# A nanobody interface with a YbjN domain-containing protein

The target is a bacterial YbjN domain-containing protein.

Target sequence: MSEKKQTDIELIISYLKHLNIDDQETQKAPNIWVVRQNDADIYIIVAGGFVILQSKIMDVPKANTPTLYRKILELNDNIQESLGAAFGVNKNNEVILKMLRPTKTLSLNDFTYYLTSIAYVADKQIKALKTRFAS

Starting nanobody, numbered sequentially along the chain: EVQLVESGGGLVQTGDSLRLSCAASGSIPGIYAMAWFRQAPGKQRELVARVYLGNSTKYADFAKVRFTISRDTAKQTVYLQMSSLRPEDTAVYYCAVRLGDDSYWGQGTQVTVSS

All structures and binding effects here are computed predictions, and experiments might show something different.

## CDR2 and the neighbouring loops

The first mutant, Y52L/D101N, is predicted to bind much worse than its parent, the starting nanobody. In the parent, Y52 of CDR2 rests against target N20, while D101 of CDR3 only grazes target N109. Leucine replaces a broad aromatic ring with a shorter, branched group, and asparagine removes a negative charge. The mutant has no reliable modelled pose, and either change could be responsible.

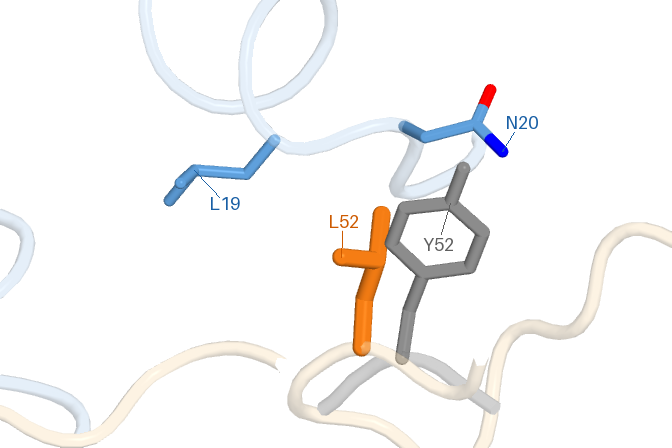
Y52L near target L19 and N20, with the old side chain in gray, the new one in orange and target residues in blue. In every panel, a dashed line is a polar contact in that particular model; the text follows the consensus of the predictions, so the two can differ.

With L53R alone, predicted binding is again much worse. The parent's L53, in CDR2, lies against target Q37 and L115. The arginine mutant cannot be placed on the target with confidence. A plausible reason is that a long, charged side chain must shed water to approach L115 and gains little in return.

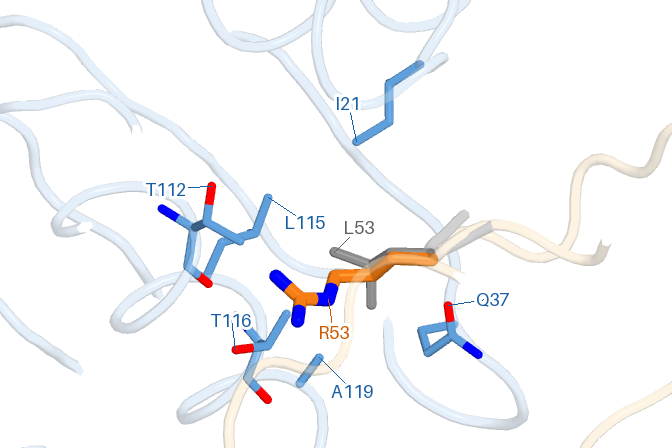
L53R, laid onto the parent's pose, with target I21, Q37, T112, L115, T116 and A119.

Y32N/L53V is also predicted to bind far worse. Y32 of CDR1 contacts target L19 and T112 in the parent, and both changes shorten a side chain at the interface. Valine is still hydrophobic but may not reach Q37 and L115 as leucine does. With no dependable pose, its effect cannot be separated from that of the asparagine.

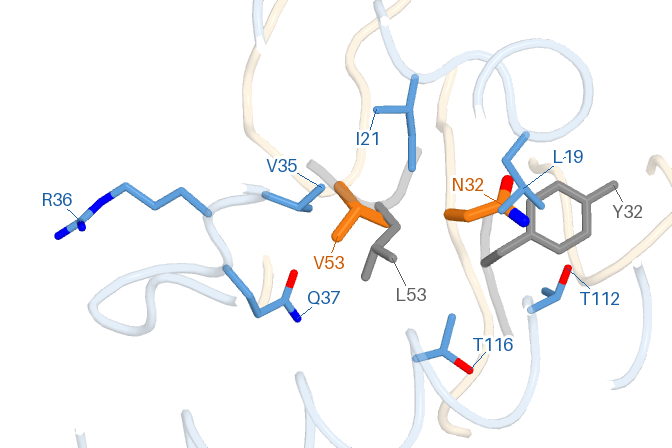
L53V and Y32N with target L19, I21, V35, R36, Q37, T112 and T116.

The model expects P29L/G54L to bind much worse and finds no convincing arrangement for the complex. In the parent, the ring of P29 in CDR1 sits against target L83, Y113 and S117, and the backbone of G54 in CDR2 forms a hydrogen bond with target Q37. Proline restricts a backbone and glycine frees it, so either leucine could reshape its loop.

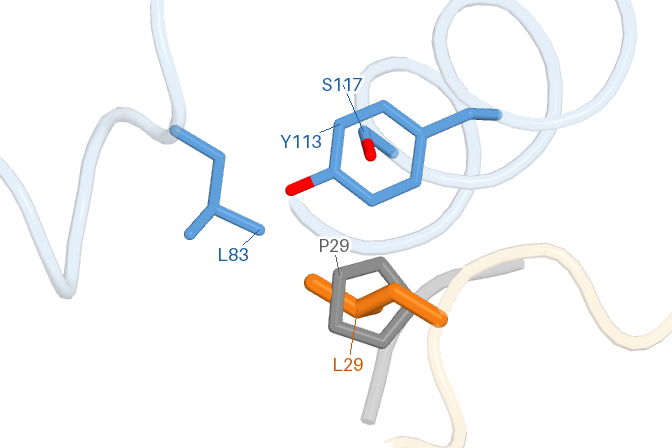
P29L beside target L83, Y113 and S117.

G54V, made on its own, is likewise predicted to bind far worse, and its pose is uncertain. Because the glycine meets target Q37 through its backbone, the loop probably comes close to the target here. A side chain may collide with that surface or disfavor the turn that presents the hydrogen bond. Either explanation would also fit the preceding leucine mutant.

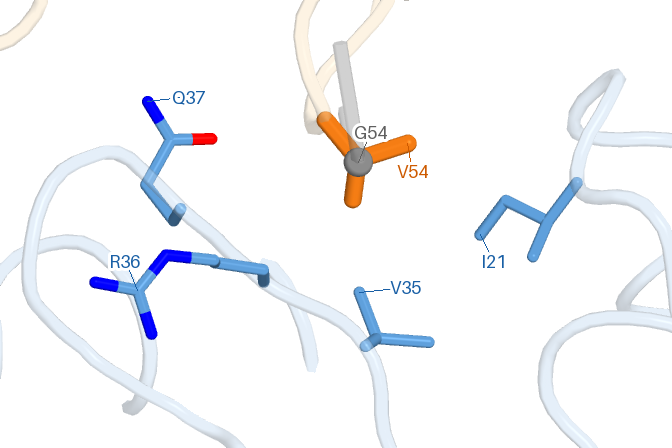
G54V beside target I21, V35, R36 and Q37.

## Around target N20 and the helix bearing T112

For I31F/S56A, the prediction is much worse binding. The parent's I31, in CDR1, only brushes target T116, whereas S56 in CDR2 forms hydrogen bonds with both the backbone and the side chain of target N20. Alanine lacks the hydroxyl for these bonds, and phenylalanine adds bulk to CDR1. Either might account for the mutant's lack of a well-defined pose.

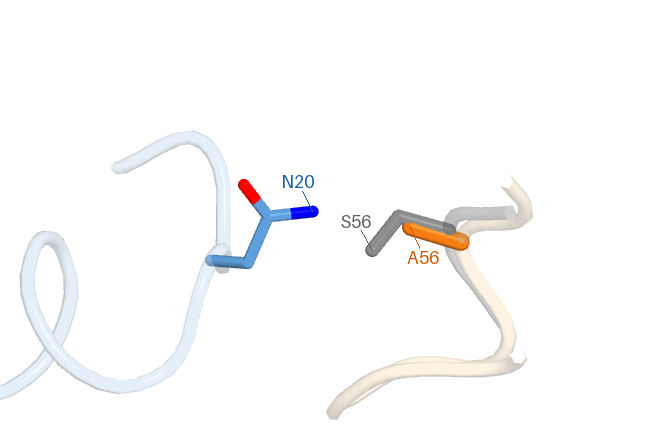
S56A, laid onto the parent's pose, next to target N20.

S56N/G100Y is predicted to bind far better. N56 keeps the hydrogen bond to the backbone of target N20, though not the one to its side chain. In CDR3, where G100 hardly reached target N109, the new tyrosine lies across N109, T112 and Y113 on a target helix. Elsewhere, the nanobody's P29 loses contact with target L83. Covering more of the helix with an aromatic ring is an attractive explanation for the gain, although neither change is tested alone. Both are carried forward in the new parent.

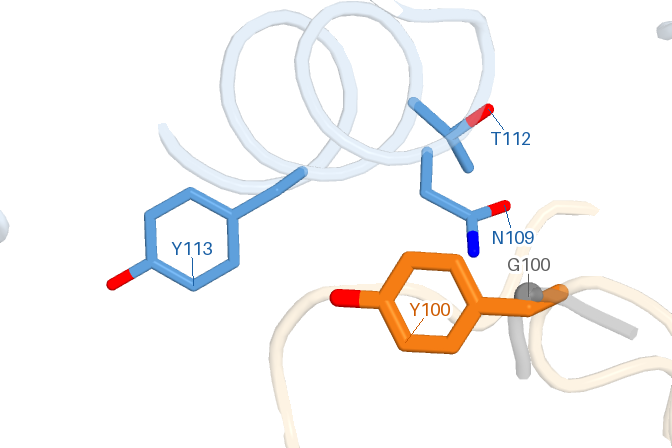
G100Y against target N109, T112 and Y113.

Adding Y32D gives a mutant that is predicted to bind better still. The tyrosine touched target L19 and T112, and the smaller aspartate keeps only the L19 contact. New hydrogen bonds appear in CDR3, however, from R98 to target N20 and from D101 to target H18. The benefit may therefore be indirect, with the smaller, charged residue letting CDR3 settle differently. The similarly sized asparagine of Y32N/L53V came with another change and in a different parent, so it cannot show whether the charge matters. This mutant becomes the parent.

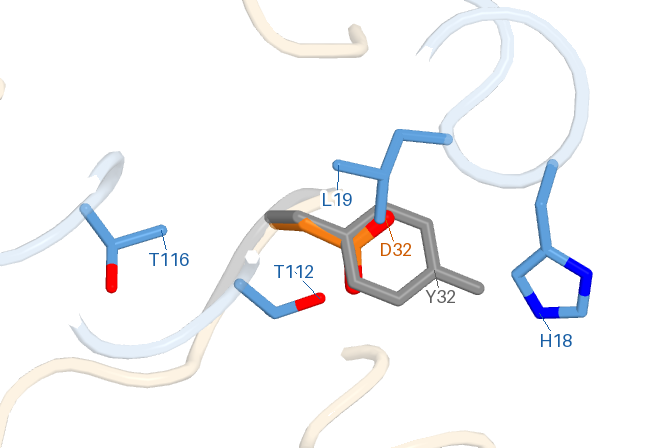
Y32D with target H18, L19, T112 and T116.

## CDR1 and the patch around target L115 and T116

I31M/L53N is predicted to bind much worse than this parent and yields no trustworthy pose. The nanobody's L53 now contacts target I21 as well as Q37 and L115, a largely nonpolar setting. Asparagine is close to leucine in size, but its amide probably suits those surroundings poorly. Methionine, replacing an I31 that only skims target T116, may contribute too.

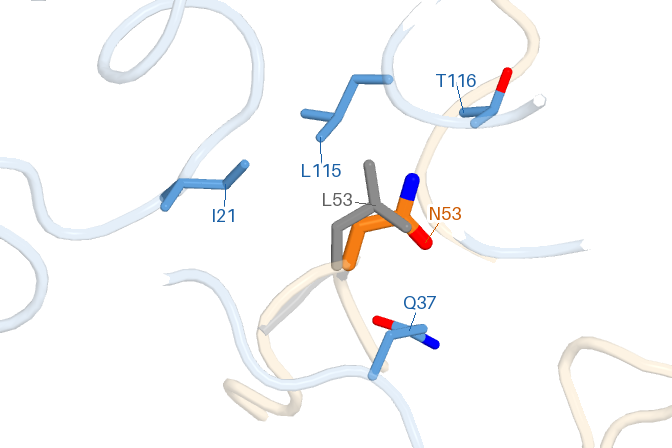
L53N, laid onto the parent's pose, with target I21, Q37, L115 and T116.

The single change G30H makes predicted binding far worse. The backbone of G30, in CDR1, forms a hydrogen bond with target T116, and with histidine there the model no longer settles on a binding position. As at nanobody position 54, the likely reading is that a close backbone approach leaves little room for a side chain.

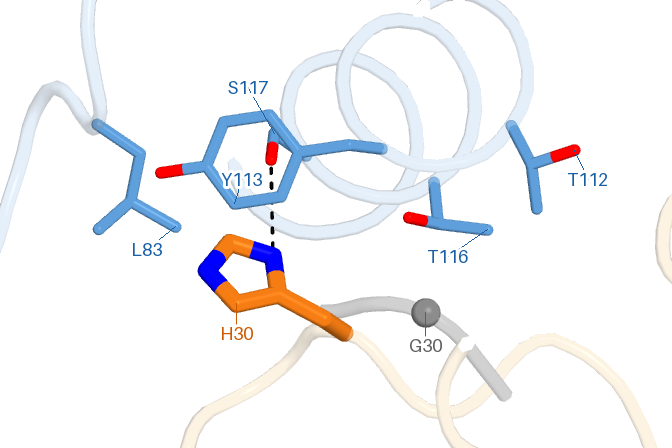
G30H with target L83, T112, Y113, T116 and S117.

L53F/R98S, too, is expected to bind much worse, with no reliable placement on the target. Phenylalanine keeps position 53 hydrophobic, but its rigid ring may fit badly among target I21, Q37 and L115. Serine is probably too short to replace the hydrogen bond from R98 to target N20. The pair does not reveal which matters more.

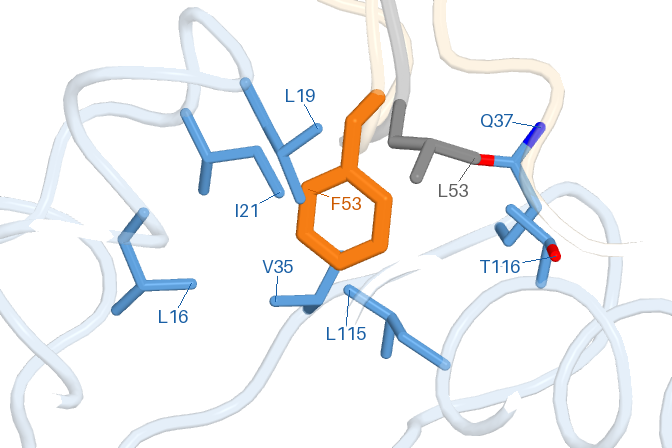
L53F, laid onto the parent's pose, with target L16, L19, I21, V35, Q37, L115 and T116.

## Across the face of the three loops

Y52Q is predicted to bind far worse, although the complex keeps a defined pose. Glutamine contacts target N20, just as tyrosine did. Meanwhile, the nanobody's R98 trades its hydrogen bond with N20 for one with the backbone of target H18. These modest shifts do not explain so large a loss. The aromatic ring may support N20 or the surrounding loops in a way that smaller side chains cannot, which would also fit the earlier Y52L mutant.

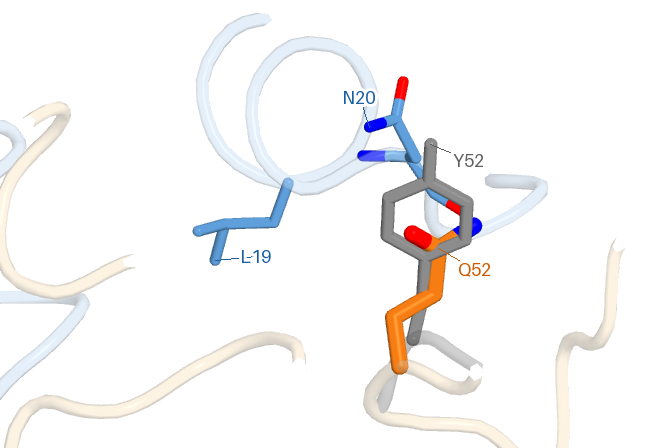
Y52Q near target L19 and N20.

The prediction for P29L/D101R is much worse binding. In this parent, P29 lies against target Y113, T116 and S117; leucine keeps Y113 and reaches L83, but loses T116 and S117. D101 both touches target H18 and forms a hydrogen bond with it, whereas arginine finds no lasting partner on the target. Each change gives up contacts, and since P29L is never tested alone, its share is unknown.

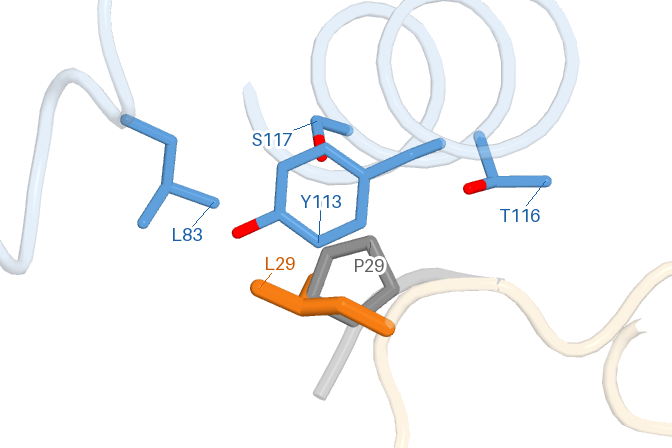
P29L with target L83, Y113, T116 and S117.

I28P/L53M is predicted to bind better. Methionine retains leucine's contacts with target I21, Q37 and L115 and extends to T116. In CDR1, I28 had no consistent contact, and proline only lightly touches target Y113. The framework residue T73 no longer presses against target Q37, though it still forms a hydrogen bond with it. A flexible, unbranched, nonpolar side chain may fill the site at position 53 more closely, and proline may stiffen CDR1, but their contributions are not separated. Both changes enter the parent.

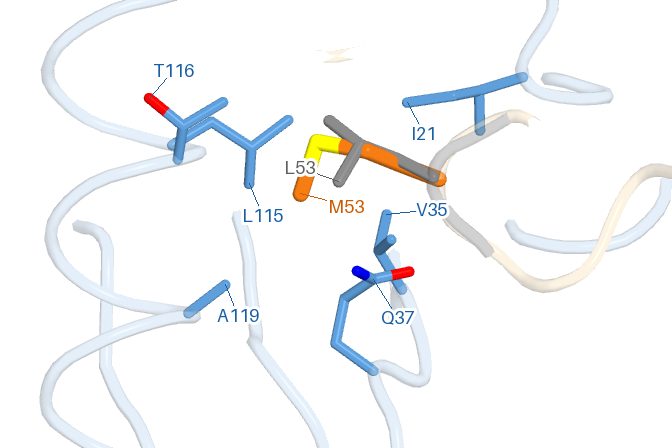
L53M with target I21, V35, Q37, L115, T116 and A119.

Against that parent, G30T/Y52Q is predicted to bind far worse, and no credible pose emerges. Threonine adds a branched side chain where the backbone of G30 bonds to target T116, and glutamine removes the ring beside target N20. Y52Q alone was already costly in an earlier parent, so the result agrees with a need for glycine at position 30 without independently establishing it.

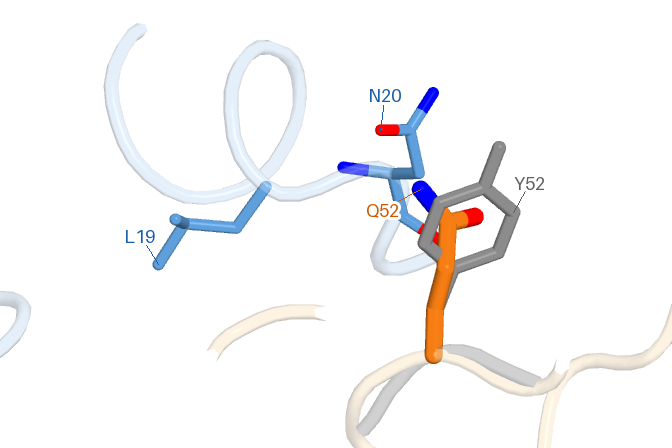
Y52Q, laid onto the parent's pose, near target L19 and N20.

## The assembled interface

The best design overall carries I28P/Y32D/L53M/S56N/G100Y. It is predicted to bind far better than the starting nanobody, and its interface is modelled with confidence.

Final sequence: EVQLVESGGGLVQTGDSLRLSCAASGSPPGIDAMAWFRQAPGKQRELVARVYMGNNTKYADFAKVRFTISRDTAKQTVYLQMSSLRPEDTAVYYCAVRLYDDSYWGQGTQVTVSS

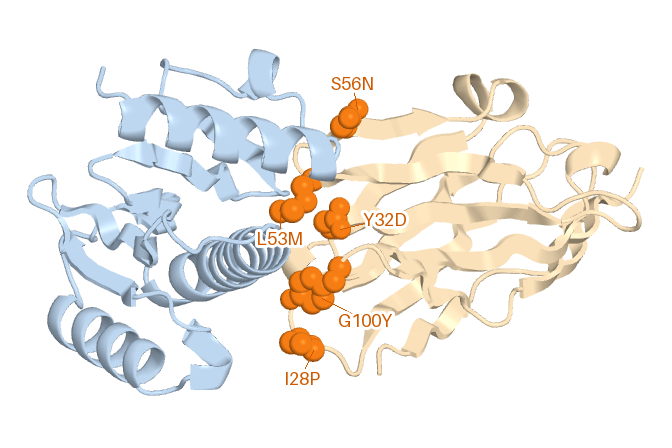
The final complex, with the target in pale blue, the nanobody in pale orange and the side chains that differ from the start as orange spheres.

## What this target wants from a binder

The predictions favor close backbone approaches at nanobody positions 30 and 54. G30 forms a hydrogen bond with target T116, and G54 bonds with target Q37 and the backbone of R36. Between these target sites, position 53 appears to need a nonpolar side chain that can reach I21 and L115, as leucine and methionine do. The best design also lays P29 against target L83, T116 and S117, and Y100 across target N109, T112 and Y113.

Around target H18, L19 and N20, the predictions favor Y52 together with polar partners: N56 and R98 for N20, D101 for H18, and aspartate in preference to tyrosine at position 32, beside L19.

The framework also takes part, though no mutant tests it. R71 and T73 form hydrogen bonds with target N38, A74 and Q76 meet the helix bearing target Y120 and D123, and D72 makes a salt bridge with target K127 despite lying near the like-charged D123.

The clearest changes to avoid, each predicted to weaken binding greatly on its own, are G30H, G54V, L53R and Y52Q. Replacing P29, R98 or D101, putting alanine at position 56, or putting valine, asparagine or phenylalanine at position 53 also looks unfavorable, but that evidence comes only from paired changes.